A binder for this site on GlcNAc-PI de-N-acetylase from Bacillales faced a mixed chemical problem: a largely helical surface where hydrophobic side chains lay among lysines and acidic residues. Covering nonpolar surface is generally favorable, whereas stripping water from a charge is costly unless a polar partner replaces it.

Target sequence: MKEPNKLMVVAHPDDEIFFGGDELIQEKGWKVICISDRNDATRKKEFETVMKEVGAEHEIWNYRDAWTEHVNRHELETDLRRVLAEREYKKIVTHNLKGEYGHPEHKALSEIMDNMVDKNLYMFDFTIKKLLFFDILKRKLEILELYKSQKPAVIELLDLIAIARTVKVK

Starting minibinder, 68 residues: NLWGMSRARILANLRWLEILRQPARDRIAELRKMNQTSDVKDAIESNRRMIALVEDSMEILREVLAAQ

Here is the predicted structure of the unmutated complex.
């Protein structure tokens, strides 16, 4: 497999499909970083199954809710700098500055990535308000069935999931 | 939090599910007119599973709505 040329960085297992699944489905060449839940065996296995399904390289880390504290934030920034230095990605995707539905960890990760990345940065976006093309949305929802533990979240967030796209911000 | 959803969001999600269901039904109708190869049969089943997902999700949302 060729080296990835696109990077996606998300806070939790499922966020990459919830908000960026249209990207992962339509193109190859992705690396996906999930910063949390490596020690949650169910969530880790689900994430790895999904990464195999979409053909993405991946890492899963173990930053927890407390990672917004100063010490853990510095460690996260160090890990992110390593990944960003691996290659010059033509597209880097992450959470929007509003945290999608206002999630504080999404907002904090978005702010860190916005500060660290000076070009080719994209964020999740909901402004178009149109359903994704049916074949894409159907595939996205089929993949989300692999996140068996997250079925209530899929149903709760369907209005965002159905329209989520990315927008270039730098 | 599914059970804490606002009424407006529940109704919006039910509307999206209704909209999503019809293309799957239409696709099955088209596929039934084709030669019933294994690929065509698999596609029919795929769209039937999509409809089942939609209808199960609608039922859950109606339960959430009724609990309010």

All structures and binding outcomes described here came from computation, not experiment. Each design was made from the running best, initially the starting sequence, and compared with it.

## Design 1: N1M/M50F

Binder N1, in the N-terminal loop, made a backbone hydrogen bond to target E156, and M50 in helix 2 lay against target K138. With N1M/M50F, the binder's predicted hold on the target tightened.

M1 kept the backbone bond, while F50 reached target F134 and L141 as well as K138; binder D56 lost its salt bridge to target K151. Broader aromatic packing plausibly explained the gain, although neither change was tested alone. Both were carried forward.

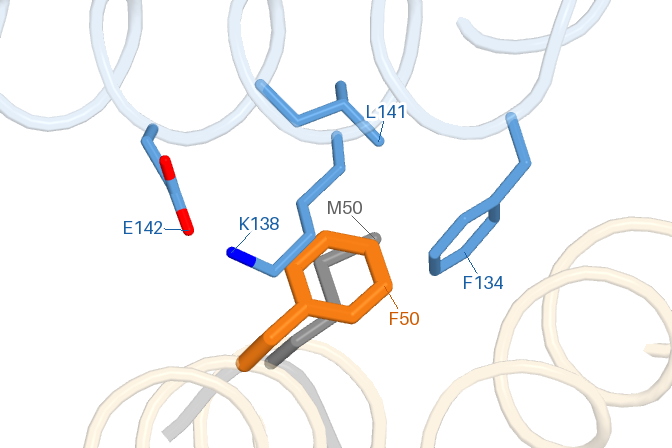
M50F beside target F134, K138, L141 and E142, with the old side chain gray, the new one orange and target residues blue. Throughout, dashed lines are the polar contacts of just the one model drawn; the description keeps to bonds found in a majority of the models.

## Design 2: L2R

Binder loop residue L2 nestled against target P152, I155 and E156, its backbone hydrogen-bonding to E156. After L2R, predicted affinity worsened sharply.

No reliable binding arrangement emerged. A long, charged side chain probably could not replace leucine on the nonpolar proline and isoleucine surface, and L2 was retained.

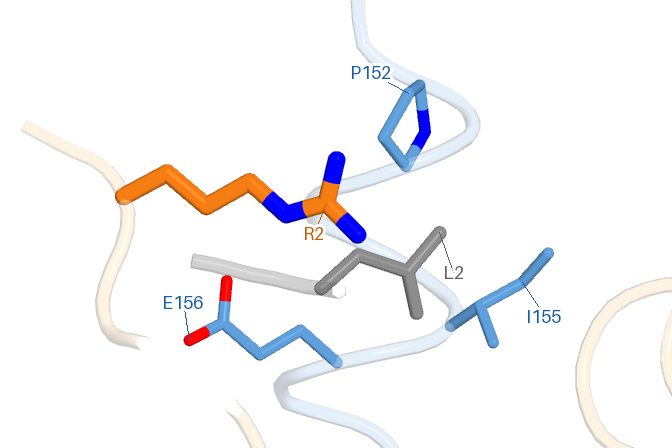
L2R, laid onto the earlier design's pose, with target P152, I155 and E156.

## Design 3: S46V

S46 in binder helix 2 hydrogen-bonded to target K138. Relative to the running best, computed affinity following S46V decreased greatly.

The complex could not be modelled with confidence. Valine lacks a hydroxyl and presumably put branched, nonpolar bulk beside a charge that needed a polar partner. S46 stayed.

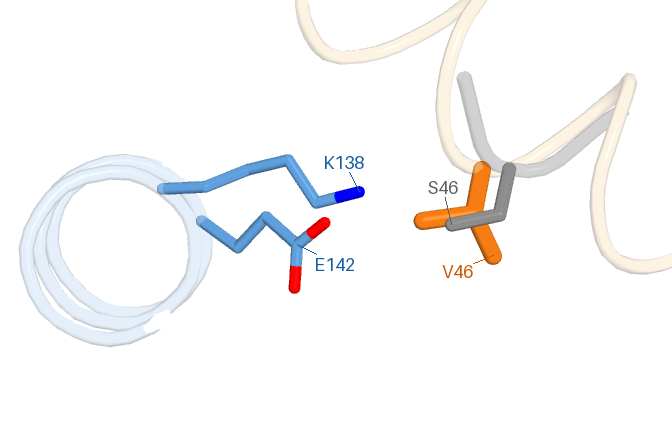
S46V with target K138 and E142.

## Design 4: P23Q

P23, within binder helix 1, touched target F134. In short, P23Q was predicted to bind far better.

Q23 still touched F134, and binder L20, A24 and R27 gained packing against the same ring. Proline lacks the amide hydrogen needed for helical hydrogen bonding, so its removal probably let this stretch settle against the target. Q23 joined the running best.

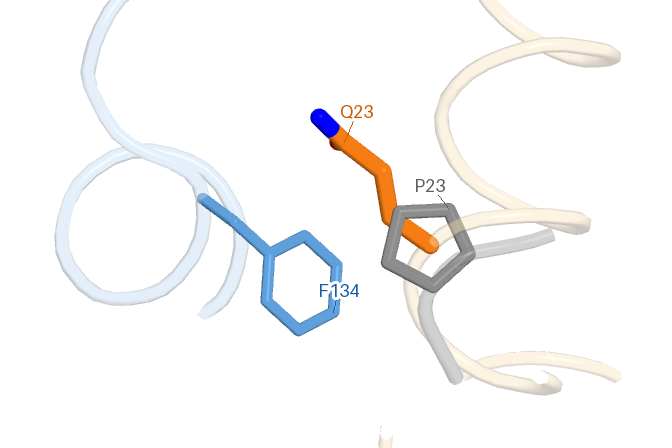
P23Q with target F134.

## Design 5: L61K

The change L61K replaced a leucine in binder helix 2 that rested on target I155. The predicted outcome was a steep decline in binding.

The binder adopted a different pose, with K61 hydrogen-bonding to the backbone of target E156 and forming a salt bridge with target D159. These polar contacts apparently did not compensate for the original hydrophobic fit, and L61 was kept.

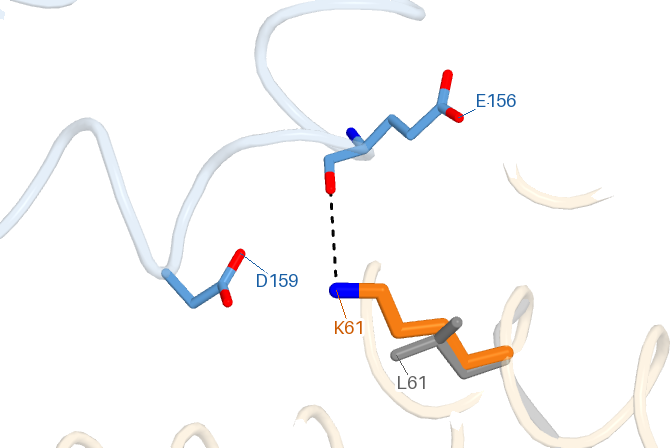
L61K with target E156 and D159, the old binder laid onto the new pose.

## Design 6: F50V

Binder F50 spanned target F134, K138 and L141. For F50V, the computed effect on binding was a large decrease.

The variant had no dependable placement on the target. Valine was probably too short to cover this patch, and it also favors helices less. F50 remained.

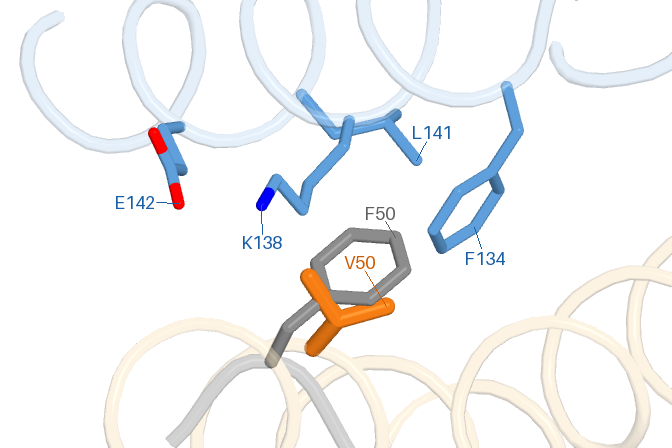
F50V with target F134, K138, L141 and E142.

## Design 7: F50D

F50D put a carboxylate in place of the same binder ring, which lay across target F134, K138 and L141. The modelled hold on the target loosened greatly.

Again, the bound geometry was uncertain. Aspartate might in principle have paired with target K138, but it likely sacrificed nonpolar packing and brought negative charge near target E142. The change was discarded.

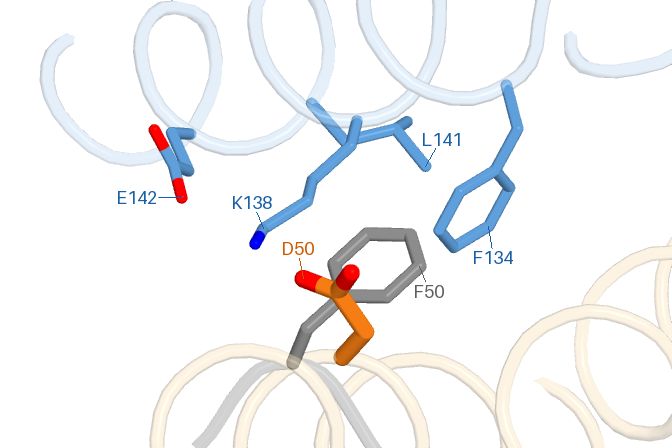
F50D with target F134, K138, L141 and E142.

## Design 8: Q23F

Binder Q23 lay against target F134. With Q23F, expected affinity worsened considerably.

F23 still contacted F134, but binder A24 no longer did, while binder S57 gained a hydrogen bond to target K151. The bulky ring may have kept its helix from seating closely, though these modest differences did not fully explain so large a loss. Q23 was retained.

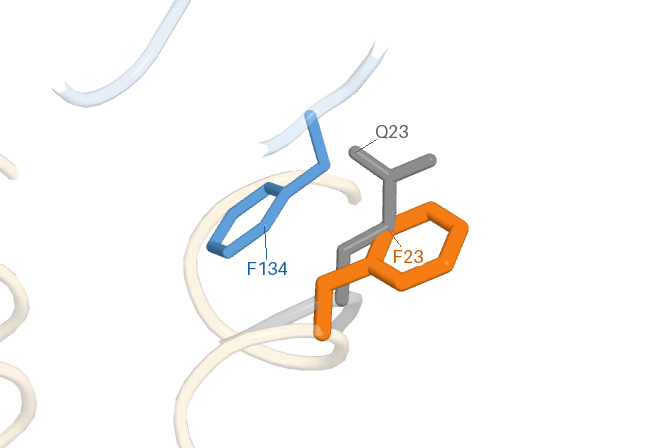
Q23F with target F134.

## Design 9: A24L/L61F

Binder A24 in helix 1 touched target F134, and L61 in helix 2 touched target I155. Following A24L/L61F, predicted affinity fell far below that of the running best.

No trustworthy pose was obtained. Both changes enlarged residues already in contact, so crowding was plausible, but it could not be assigned to either. Neither was kept.

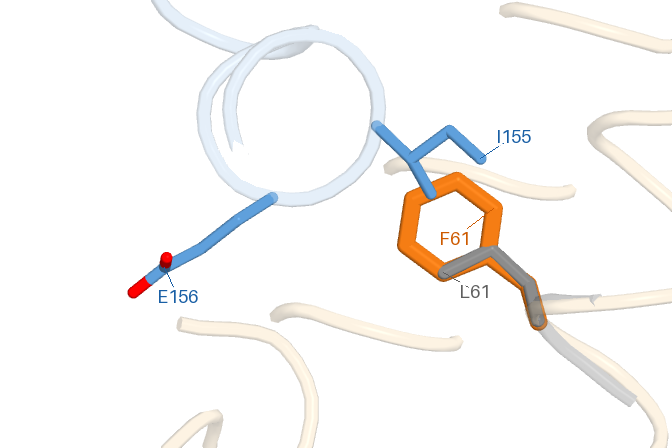
L61F, laid onto the earlier design's pose, with target I155 and E156.

## Design 10: W16I

W16 in binder helix 1 leaned on target L131 and D159. The prediction for W16I, in brief, was much stronger binding.

I16 preserved those contacts and added target L158 and A162. Binder R9 also gained packing against target D159, and binder S57 a hydrogen bond to target K151. The compact aliphatic side chain probably fitted where the indole had held the helix away. I16 was carried forward.

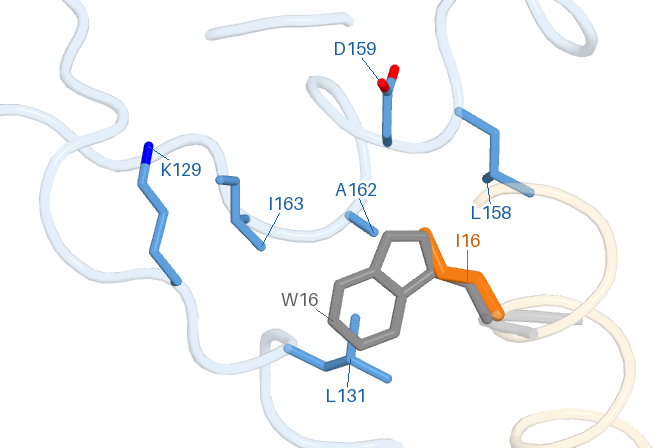
W16I with target K129, L131, L158, D159, A162 and I163.

## Design 11: N13Y

N13 in binder helix 1 hydrogen-bonded to the backbone of target I155, E156 and D159, and lay against L158 and D159. The change N13Y brought a large decline in predicted binding.

Y13 touched all these residues, hydrogen-bonding to D159 and the E156 backbone. However, binder R9 and I16 lost packing against target D159, and I16 also lost target A162. Tyrosine seemed to make its own contacts at its neighbors' expense, and N13 stayed.

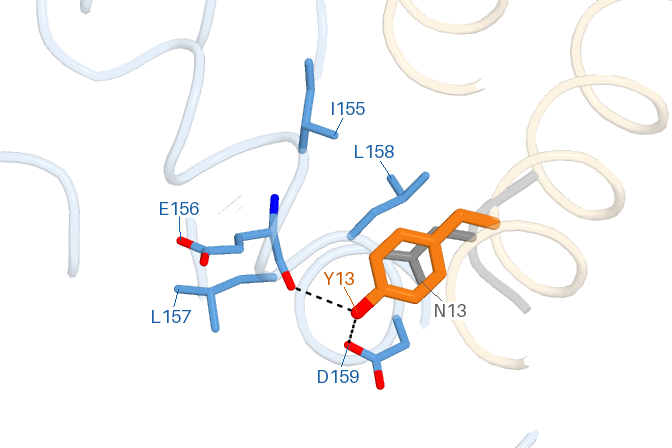
N13Y with target I155, E156, L157, L158 and D159.

## Design 12: L17V

L17 in binder helix 1 contacted target L158. For L17V, the computed difference in binding was negligible.

V17 only grazed L158, and binder S57 lost its hydrogen bond to target K151, suggesting that neither interaction was decisive. The running best kept L17.

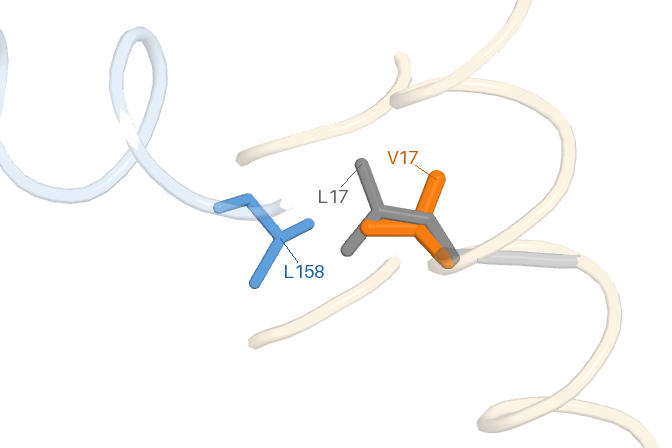
L17V with target L158.

## Design 13: N13R

N13R replaced the binder asparagine that bonded to the target backbone at I155, E156 and D159. The binder's predicted hold loosened.

R13 formed a salt bridge with target D159 and still bonded to the E156 backbone, but binder M1 and L2 lost their backbone bonds to E156, and binder R9 its packing against D159. Accommodating the long side chain probably disturbed the N-terminal loop. The change was not adopted.

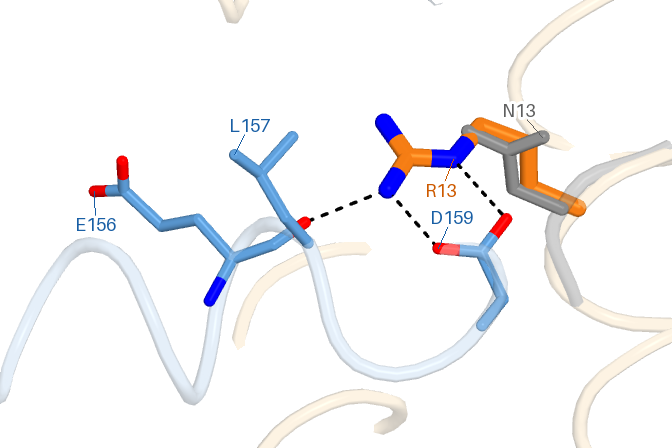
N13R with target E156, L157 and D159, the old binder laid onto the new pose.

## Design 14: R27L/F50R

R27 in binder helix 1 lay against target F134 and formed a salt bridge with D135, while binder F50 covered target F134, K138 and L141. With R27L/F50R, modelled affinity worsened markedly.

L27 merely brushed target K138, whereas R50 contacted target L141 and E142 and paired with E145. Binder R9, A24 and S57 also lost contacts. Reduced coverage of target F134 was a likely cause, though the two changes could not be separated. Both were dropped.

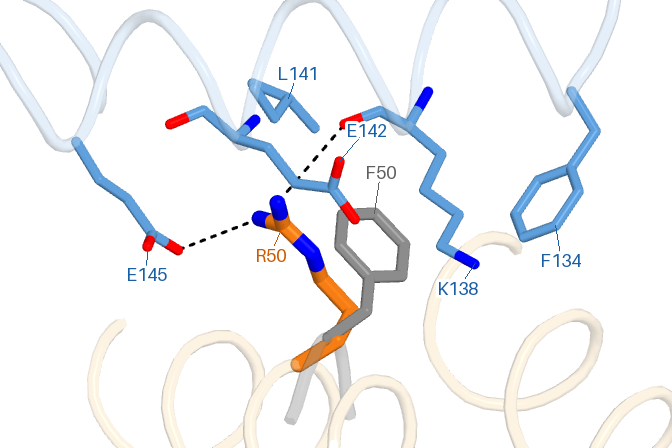
F50R with target F134, K138, L141, E142 and E145.

## Design 15: N13S

N13S shortened the binder side chain that bonded to the target backbone and touched target L158 and D159. Against the running best, predicted affinity was roughly maintained.

S13 kept only the L158 contact, while binder R9 lost packing against target D159 and binder I16 against L158. Alongside the tyrosine and arginine results, this suggested that small size mattered more here than the hydrogen bonds. N13 remained in place.

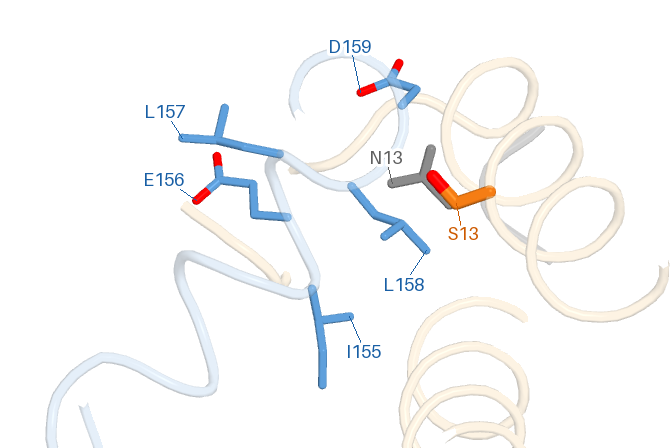
N13S with target I155, E156, L157, L158 and D159.

## Design 16: R48Q/L53M

In binder helix 2, R48 had no persistent target contact and L53 rested against target E145. In short, R48Q/L53M was expected to leave binding about the same.

Q48 likewise made no lasting contact, and M53 still met E145, so the interface was probably little altered. Neither change was carried forward.

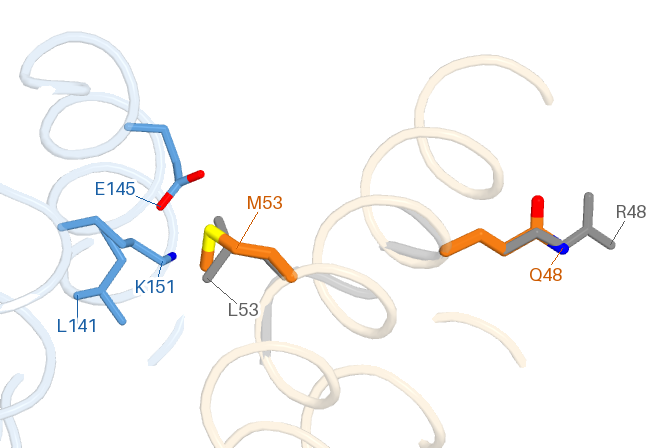
R48Q/L53M with target L141, E145 and K151.

## The overall best and the target's preferences

Design 10, carrying N1M/W16I/P23Q/M50F, ranked best overall, with a confidently modelled interface and far better predicted binding than the start.

Final sequence: MLWGMSRARILANLRILEILRQQARDRIAELRKMNQTSDVKDAIESNRRFIALVEDSMEILREVLAAQ

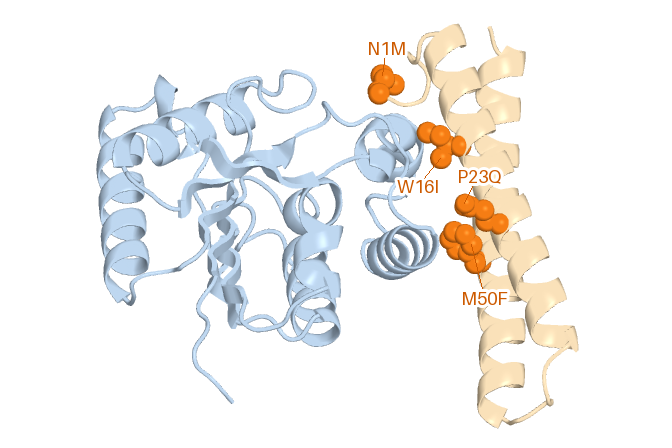
The final complex, with the target pale blue, the binder pale orange and side chains differing from the start as orange spheres.

The predictions favored close coverage of two hydrophobic regions. Around target F134 and L141, they favored an aromatic ring at binder position 50 and glutamine over proline or phenylalanine at 23, with binder L20, A24 and R27 completing the packing and S46 offering target K138 a hydroxyl. Around target I155 and L158, they favored leucines at binder positions 2 and 61, a compact aliphatic residue at 16, and a small polar one, asparagine or serine, at 13. Binder R9 and R27 supplied salt bridges to target D159 and D135, though neither was tested alone, and positions 17, 48 and 53 tolerated the changes tried.

The predictions disfavored charge at binder positions 2, 50 and 61, valine at 46 or 50, and bulky residues at 13. New salt bridges did not rescue designs that gave up existing packing.